# Editing an antibody Fv against a beta-lactamase inhibitor

We start with an antibody Fv, a pair of heavy and light variable domains, sitting across a sheet and its flanking loops on a beta-lactamase inhibitor (BLIP) from Gallaecimonas. Every structure and binding outcome here is computed, not measured.

Target: MKRWILPFALMAALAGCSKVTLENYDKLSVGMKKADVEALLGKADSCGDAVLKAQSCQWKSGDKTITVQFLGDTVAVYSRAGF

Starting design: VH: EVKLEESGGGLVQPGGSMKLSCAASGFTFSEFFMDWVRQSPEKGLEWVAEIDTKSENYAIHYAESVKGRFTVSRDDSKSSVYLQMNSLRAEDTGIYYCSGAIFAYWGQGTLVTVSA VL: QVVLTQSPGIMSASPGEKVTITCSASSSVYIIYWFQQKPGTSPKLWIYSTKYLVSGVPARFRGSGSGTSYSLTISRMEAEDAATYYCQQIGEDSVTFGGGTKLEIK

Folding the sequences together gives this model.
């Protein structure tokens, strides 16, 4: 029976290909659509509850964090930490 | 870069009228509700009015202290929001800011002085 | 109408001290923001949605709270942190600000 084990090198390569980078952060803008943020950064690692159409989501890689607050599907504010 | 620029402030007598403007750039203005906030030494920061987007039927909300005297409006084709102030009182004196993107960005403010 | 009460109104702190500013709401609130303002400038968004720091805000700042009780904490006061801090609630049909806390350096 073959076990599906991702090689450690593949796991490290995926981690080394993280889209949580200063270059990608600098491409964010107010008014950008959530779909375009996800195209840039990948799927969010977590999102809070939507309240009054406002929702904050986070993308993390190690100690690096990008946070984006959306109004509906539109970027209102974004920030970074750990870079 | 997001920029908000208020204008139209100045000196006015009690009972007078004044119209403030705020020009926005650097974001998709039509996608966000816009607000007016004022500040005075006596009262600190005081929210004044909000106007929502076209998709929310331009819903409007006012602080009780200005209801019936002030009118907020917007022109999406000019990326601008306006505040018409009538029946002005001394307590309306302050710096008036416009704010956008869920209060993330503020202009420099425009001073309104209501004095006899 | 939601009333936000900030405490204290004015305080002083020495460099390195922990600072806590509180914001108490008369009823449960939807969204809490914190602003920093220095004389001659417009307010700056400092903390959004209770706990997220705006970029450039030093990591010594922390926001926390739920329901009717919220706080801004500075783990180690620095001279540049001297400013007035405002909490804000954003509701469905109204927005209110706290009265502000003037934080001075000793």
């Amino acid at each position: 029976m073959k076990r599906w084990i991702l090689p450690f090198a593949l796991m490290a390569a995926l981690a080394g290909c993280s889209k949580v980078t200063l270059e990608n952060y600098d491409k964010l803008s107010v008014g950008m659509k959530k779909a375009d943020v996800e195209a840039l950064l990948g799927k969010a690692d977590s999102c809070g509850d939507a309240v009054l159409k406002a929702q904050s989501c986070q993308w993390k890689s190690g100690d690096k964090t990008i946070t984006v607050q959306f109004l509906g599907d539109t970027v209102a504010v974004y920030s970074r930490a750990g870079f | 870069e997001v920029k908000l620029e208020e204008s139209g402030g100045g000196l006015v007598q009690p009972g007078g009228s004044m119209k403030l403007s705020c020009a926005a750039s650097g974001f998709t203005f039509s996608e966000f509700f816009m607000d007016w906030v004022r500040q005075s030494p006596e009262k600190g920061l005081e929210w004044v009015a909000e106007i929502d987007t076209k998709s929310e039927n331009y819903a409007i909300h006012y602080a009780e202290s200005v209801k019936g005297r002030f009118t907020v409006s917007r022109d999406d084709s000019k990326s601008s929001v306006y505040l018409q102030m009538n029946s002005l009182r001394a307590e309306d004196t302050g710096i008036y800011y416009c704010s956008g993107a869920i209060f993330a960005y503020w202009g420099q403010g425009t001073l309104v002085t209501v004095s006899a | 109408q939601v009333v936000l009460t900030q405490s204290p109104g004015i305080m002083s702190a020495s460099p390195g001290e922990k600072v806590t500013i509180t914001c108490s709401a008369s009823s449960s609130v939807y969204i809490i923001y914190w602003f920093q303002q220095k004389p001659g400038t417009s307010p700056k968004l400092w903390i959004y949605s209770t706990k997220y720091l705006v970029s450039g805000v030093p990591a010594r700042f922390r926001g926390s709270g739920s329901g009717t009780s919220y706080s801004l904490t500075i783990s180690r006061m620095e001279a540049e942190d001297a400013a007035t801090y405002y909490c804000q609630q954003i509701g469905e049909d109204s927005v209110t600000f706290g009265g502000g806390t003037k934080l001075e350096i000793k």

Numbering runs sequentially along each chain, not by an antibody scheme. The heavy chain covers a largely nonpolar patch around target V30, L71 and A76, with salt bridges to target K33 and K53 at the edges. The light chain lies over more polar strands bearing target S56, T67, Q69 and S79, and reaches the loop at target V51 and L52. Each trial edits the best design so far, which we call the incumbent.

## Light Y33->M

Against the incumbent, light Y33->M is predicted to leave a poorer binder. This CDR-L1 tyrosine hydrogen-bonds to target Q69, whereas methionine lacks the hydroxyl and only grazes it. Light Y48 gains a bond to the backbone of target T67, but apparently that doesn't compensate. We keep the tyrosine.

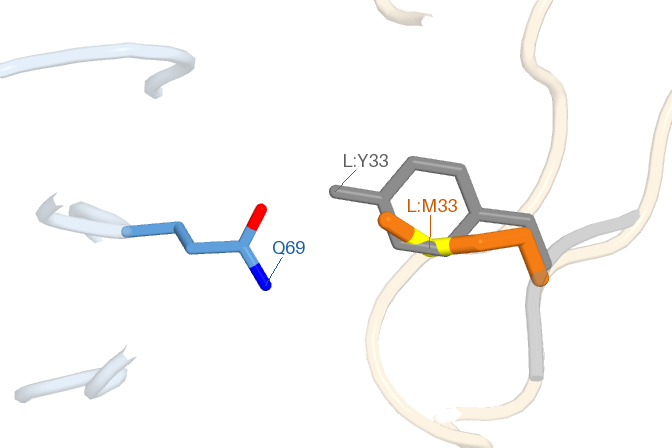
Light Y33->M beside target Q69, with the old side chain in gray, the new one in orange and target residues in blue. Throughout, dashed lines are the polar contacts of just the one model drawn; the text goes by what most predictions agree on, which may be fewer bonds.

## Heavy T28->V

With heavy T28->V, we expect the Fv to bind less strongly. This CDR-H1 threonine just brushes target G31, and valine, similar in shape but nonpolar, settles against it. So contact increases, which doesn't explain the loss. Threonine stays.

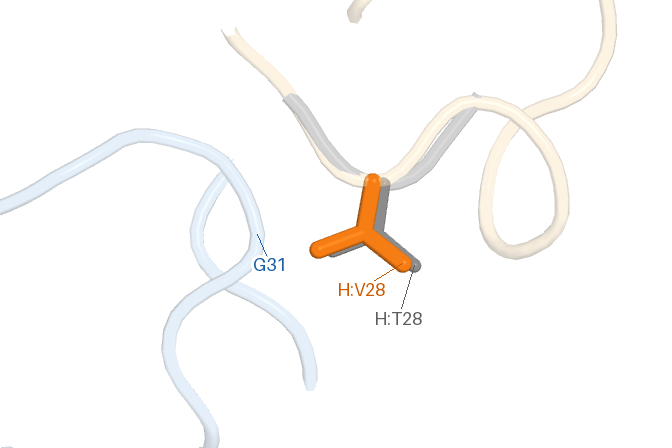
Heavy T28->V next to target G31.

## Light Y48->V

Computationally, the binder carrying light Y48->V compares very unfavorably with the incumbent. Although it belongs to the framework, this tyrosine lies across target T67, Q69 and V77 and hydrogen-bonds to target S79. With valine, no reliable pose emerges. Presumably such a short side chain can neither cover the strands nor reach the serine, and we discard it.

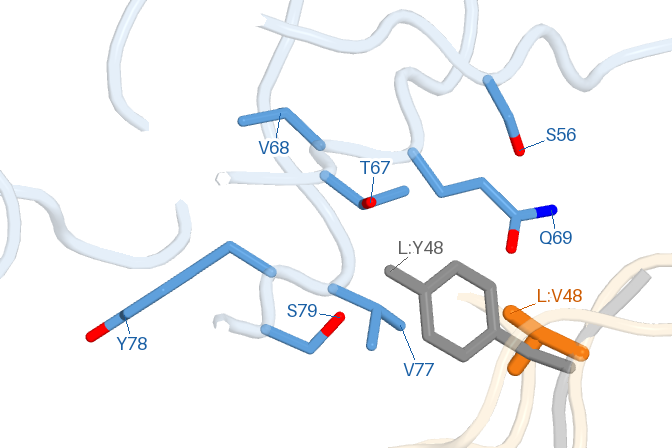
Light Y48->V with target T67, Q69, V77 and S79.

## Heavy A101->V

Judged against the incumbent, the heavy A101->V variant has a firmer predicted hold. Alanine in this CDR-H3 position rests on target A76; valine keeps that contact and also reaches target V30. Heavy V2 loses target V30 and heavy F32 loses target V75, but filling this nonpolar space seems worth the trade. This is our new incumbent.

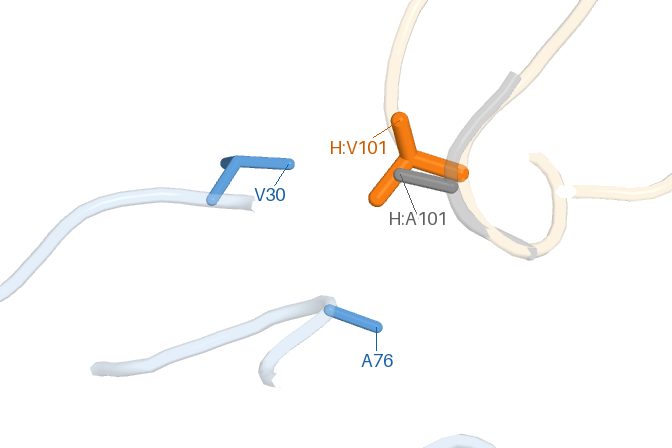
Heavy A101->V with target V30 and A76.

## Heavy I102->A

Next door, heavy I102->A greatly weakens the modelled association. Isoleucine touches target L71 and A76, while alanine retains only L71. In this setting, the lost nonpolar contact probably outweighs a new hydrogen bond from light S49 to target S56. The incumbent stands.

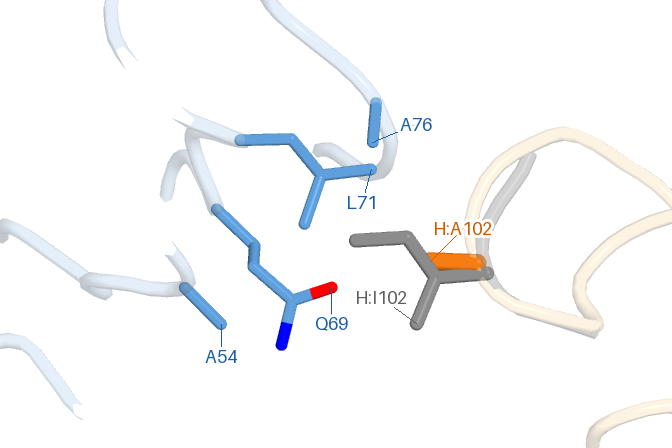
Heavy I102->A with target A54, Q69, L71 and A76.

## Light G91->F

After light G91->F, the Fv is predicted to bind far more loosely. Glycine and phenylalanine alike only skim target L52. Elsewhere, light S49 gains target S56 and heavy F27 loses target V30, which hardly explains so large a drop. Perhaps CDR-L3 needs glycine's flexibility or small size, and we keep it.

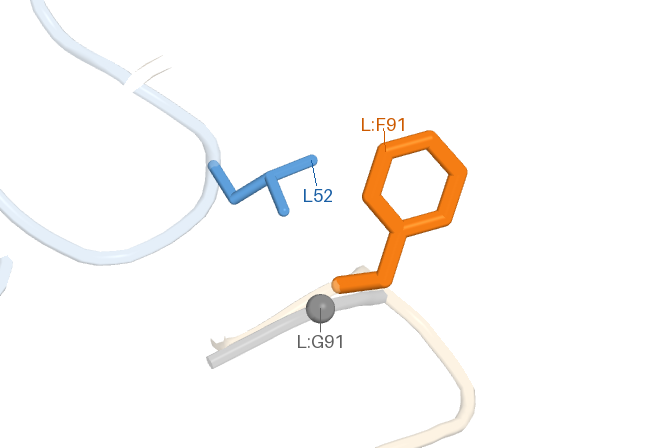
Light G91->F near target L52.

## Heavy E31->W + heavy F32->W + light S49->T + light S55->Y

Together, heavy E31->W + heavy F32->W + light S49->T + light S55->Y are predicted to leave a much poorer binder, with no dependable pose. In the incumbent, heavy E31 pairs with target K33, heavy F32 covers the nonpolar patch, and light S49 and S55 hydrogen-bond to target Q69 and Y25, respectively. All the replacements are bulkier, so crowding is plausible, but we can't single one out. None is kept.

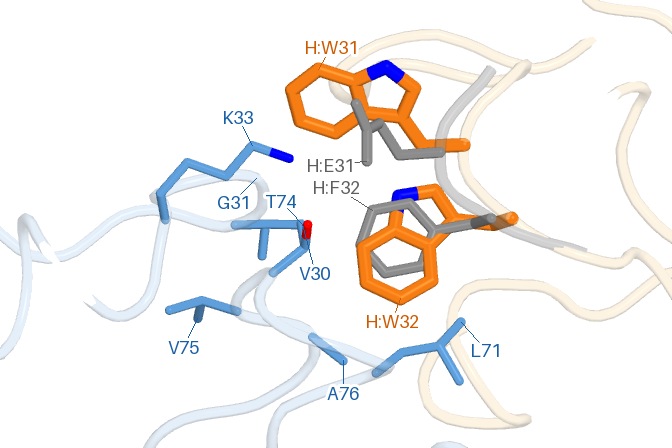
Heavy E31->W + heavy F32->W with target V30, G31, K33, L71 and T74.

## Light I31->Y

If we make light I31->Y, the Fv should bind more strongly, by prediction. The incumbent's CDR-L1 isoleucine only grazes target V51, L52 and A54. Tyrosine lies against V51 and hydrogen-bonds to the backbone of target D49, so a long ring with a polar tip seems to suit this loop. Among other shifts, light S49 gains a bond to target S56 and light S55 loses its bond to target Y25. We carry the edit forward.

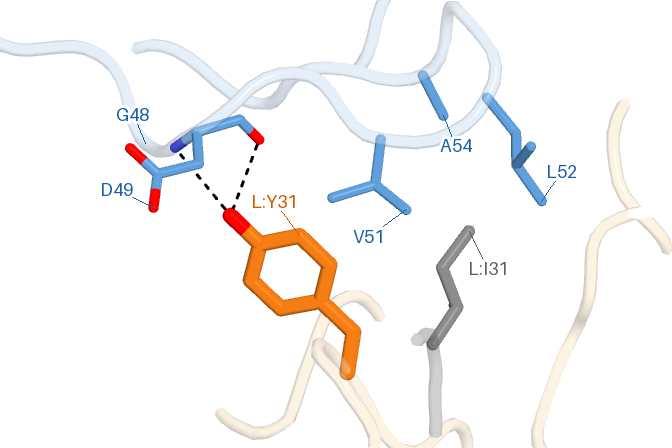
Light I31->Y with target D49, V51, L52 and A54.

## Light Y48->W

In the computation, light Y48->W binds unfavorably compared with the incumbent. Tryptophan preserves the tyrosine's contacts and adds packing against target Y78 and S79. But look at the neighbors: light Y31 loses its bond to target D49, and light S49 and Y52 both lose target S56. The larger ring may be displacing the light chain, so tyrosine stays.

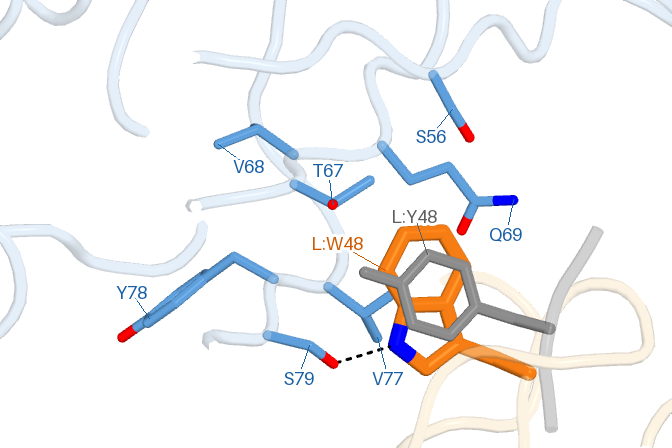
Light Y48->W with target S56, T67, Q69, V77, Y78 and S79.

## Heavy E31->K + heavy F33->Y + heavy I102->A + light V54->T

With heavy E31->K + heavy F33->Y + heavy I102->A + light V54->T, the modelled hold is firmer than the incumbent's. Heavy K31 gives up the salt bridge to target K33, instead bonding to the backbone of target G31 and resting on target T74. Heavy Y33 still touches target L71, and light T54 remains marginal at target S79. Heavy A102 keeps target L71 but loses target Q69 and A76. Meanwhile, heavy F32 gains target G31 and V75, light L45 reaches target V77, and light S49 releases target Q69.

Remember that heavy I102->A alone was very costly. Its effect may depend on the accompanying edits or on light Y31, or their gains may mask it. We can credit only the whole set, which becomes the incumbent.

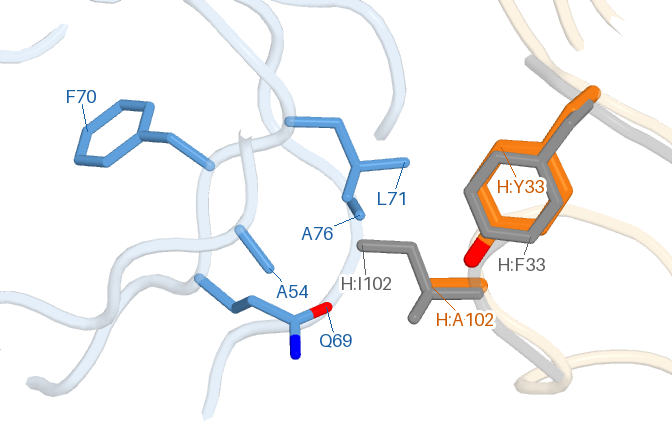
Heavy F33->Y + heavy I102->A with target Q69, L71 and A76.

## Heavy V101->W + heavy Y105->V + light Y33->L + light Y52->M

Relative to the incumbent, heavy V101->W + heavy Y105->V + light Y33->L + light Y52->M sharply weaken the predicted association, and the pose is uncertain. Tryptophan may overfill the space by target V30 and A76, while heavy Y105 was only brushing V30. The light edits remove the hydroxyl that bonds to target Q69 and the ring covering target S56, Q58 and T67. We can't apportion the loss, and we drop the set.

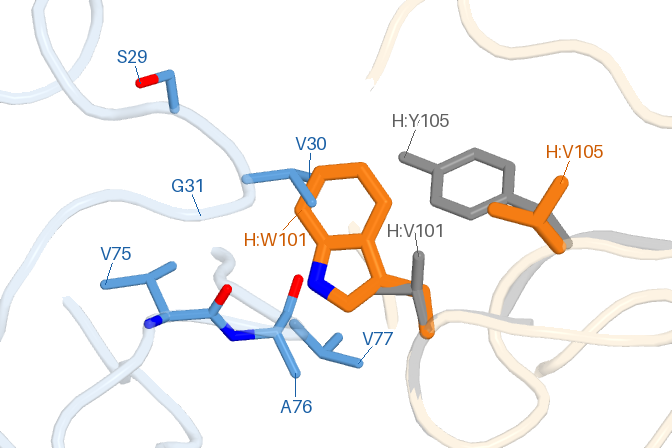
Heavy V101->W + heavy Y105->V, laid onto the earlier design's pose, with target V30, A76 and V77.

## Heavy D52->N + heavy K54->E + heavy V101->N + light E92->G

After heavy D52->N + heavy K54->E + heavy V101->N + light E92->G, we expect far looser binding, and no convincing pose appears. Heavy D52 was barely reaching target K53, and heavy K54 had no lasting contact. Asparagine at heavy 101 brings a polar group to a nonpolar spot, and glycine at light 92 removes the side chain touching target L52. Either could matter, but neither is isolated. The incumbent stands.

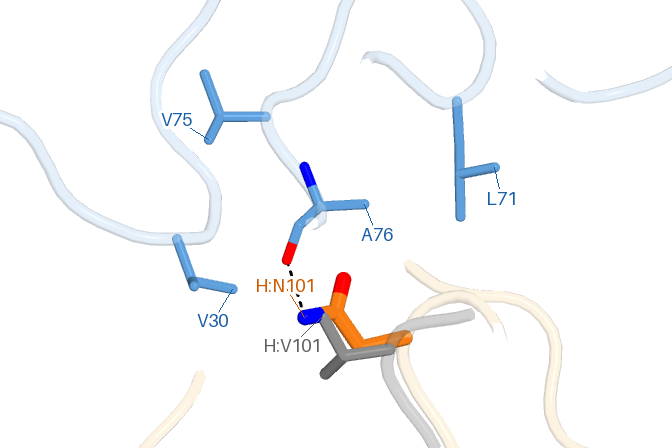
Heavy V101->N with target V30, L71, V75 and A76.

## Heavy F27->M + heavy F32->T + heavy Y33->H + light S49->A

The combination heavy F27->M + heavy F32->T + heavy Y33->H + light S49->A is predicted to make a far poorer binder, whose placement is unresolved. Heavy F27 was marginal, but heavy F32 spread across the nonpolar patch, heavy Y33 met target L71, and light S49 bonded to target S56. Less nonpolar cover and a missing hydroxyl could both contribute. We keep none of these edits.

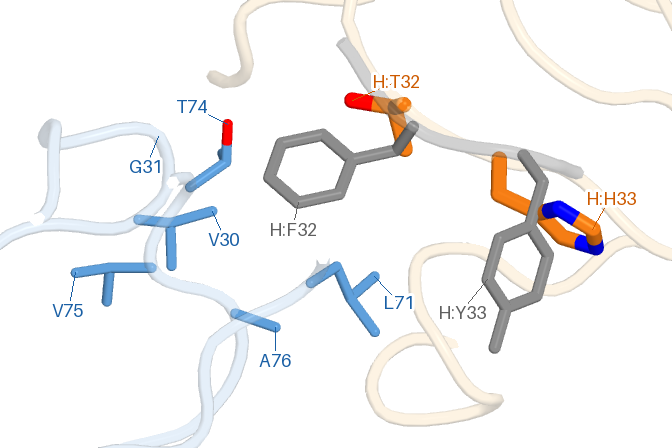
Heavy F32->T + heavy Y33->H, laid onto the earlier design's pose, with target V30, G31, L71, T74 and A76.

## Heavy A102->Y

Give the incumbent heavy A102->Y, and it is predicted to bind less strongly. Tyrosine extends alanine's contact with target L71 to target A54 and Q69, and light S49 regains its bond to Q69. Yet heavy K31 and E56 stop packing against target T74 and K53, respectively. The ring may nudge the heavy chain out of place, so we retain alanine.

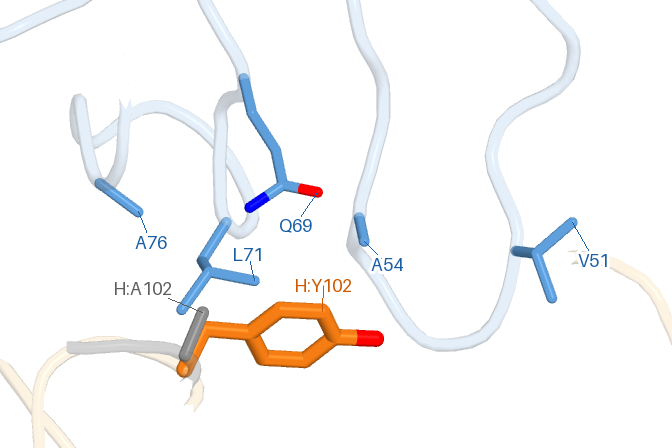
Heavy A102->Y with target A54, Q69 and L71.

## Light L53->Y

Computationally, light L53->Y compares unfavorably with the incumbent. This CDR-L2 position bonds to target S79 through its backbone, with either side chain. Heavy E56 loses its packing on target K53, and light L45 loses target V77, so the cost looks indirect; the local contact doesn't explain it. Leucine stays.

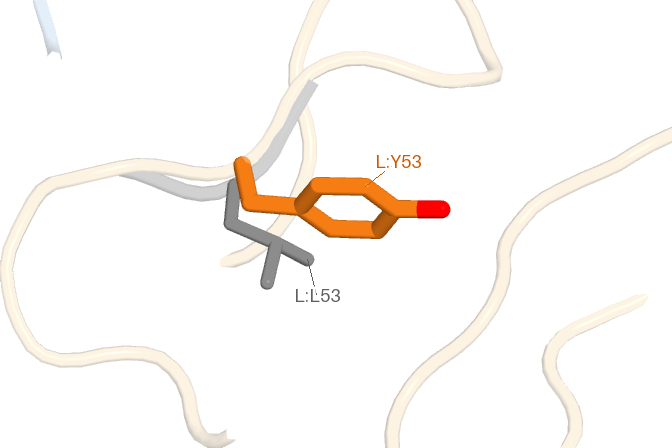
Light L53->Y, with no target residue close enough to be drawn.

## Light S49->L

Judged against the incumbent, light S49->L has a looser predicted hold. Serine hydrogen-bonds to target S56, whereas leucine simply presses against target S56 and Q69. Covering polar groups without offering them a partner is probably a poor exchange, and we keep the serine.

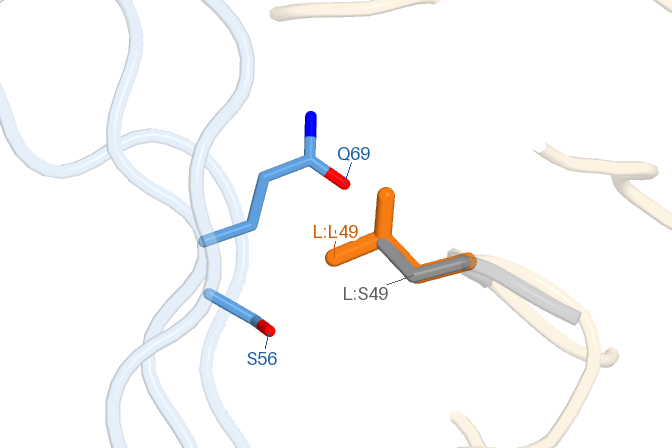
Light S49->L with target S56 and Q69.

## Heavy F32->L + heavy V101->H + light Y48->G + light Y52->F

The set heavy F32->L + heavy V101->H + light Y48->G + light Y52->F severely weakens the computed association, leaving no trustworthy pose. The heavy edits shrink one side chain on the nonpolar patch and make another polar. On the strands, light 52 loses its hydroxyl and light 48 its whole side chain. That last change echoes the valine trial, though we can't assign it the blame. The set is dropped.

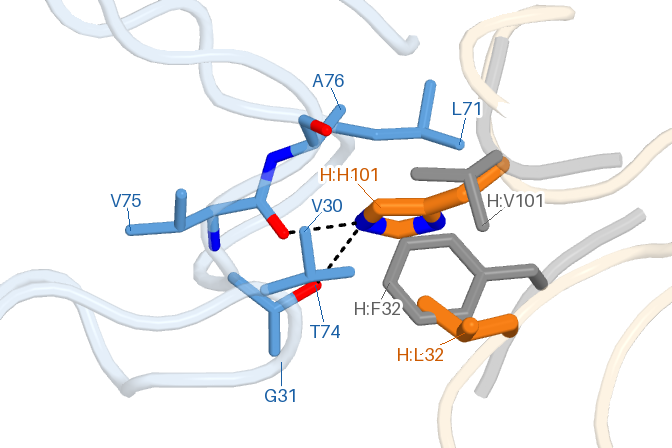
Heavy F32->L + heavy V101->H with target V30, G31, L71, T74 and A76.

## What this target wants

Our best design carries heavy E31->K + heavy F33->Y + heavy A101->V + heavy I102->A + light I31->Y + light V54->T. It is predicted to bind far better than the start, with a confidently modelled interface.

Final design: VH: EVKLEESGGGLVQPGGSMKLSCAASGFTFSKFYMDWVRQSPEKGLEWVAEIDTKSENYAIHYAESVKGRFTVSRDDSKSSVYLQMNSLRAEDTGIYYCSGVAFAYWGQGTLVTVSA VL: QVVLTQSPGIMSASPGEKVTITCSASSSVYYIYWFQQKPGTSPKLWIYSTKYLTSGVPARFRGSGSGTSYSLTISRMEAEDAATYYCQQIGEDSVTFGGGTKLEIK

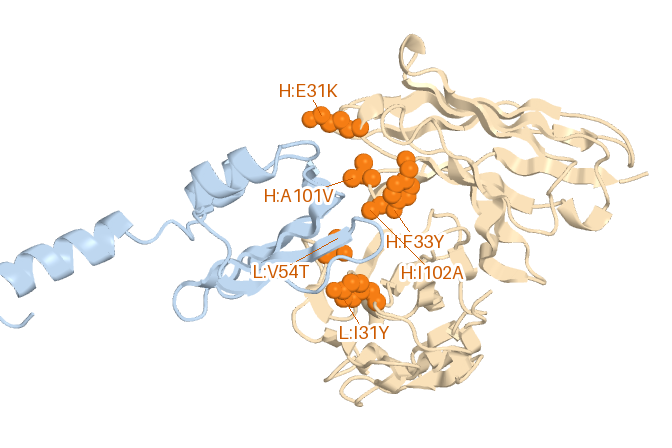
The whole final complex, with the target in pale blue, the binder in pale orange and side chains that differ from the start as orange spheres.

Over target V30, L71 and A76, the predictions favor nonpolar side chains that fit. Valine beats alanine at heavy 101. Heavy F32 makes broad contact, although we never vary it alone. Heavy 102 depends on context: alanine loses to isoleucine early on, yet belongs to our best design, where it beats tyrosine.

On the polar strands and adjoining loop, the predictions favor side chains that can hydrogen-bond. That means tyrosine at light 48 across target T67, Q69, V77 and S79, tyrosine at light 33 for target Q69, serine at light 49 for target S56, and tyrosine at light 31 for target D49 and V51. Light Y52 also covers the strands, while heavy K31 and E56 make polar contacts at the edges, though none is tested alone.

The predictions disfavor shrinking or enlarging light Y48, replacing light Y33 or S49 with nonpolar side chains, and putting rings at light 53 or 91. Above all, don't judge an edit by its own added contact: several edits here touch more of the target and are still predicted to bind worse.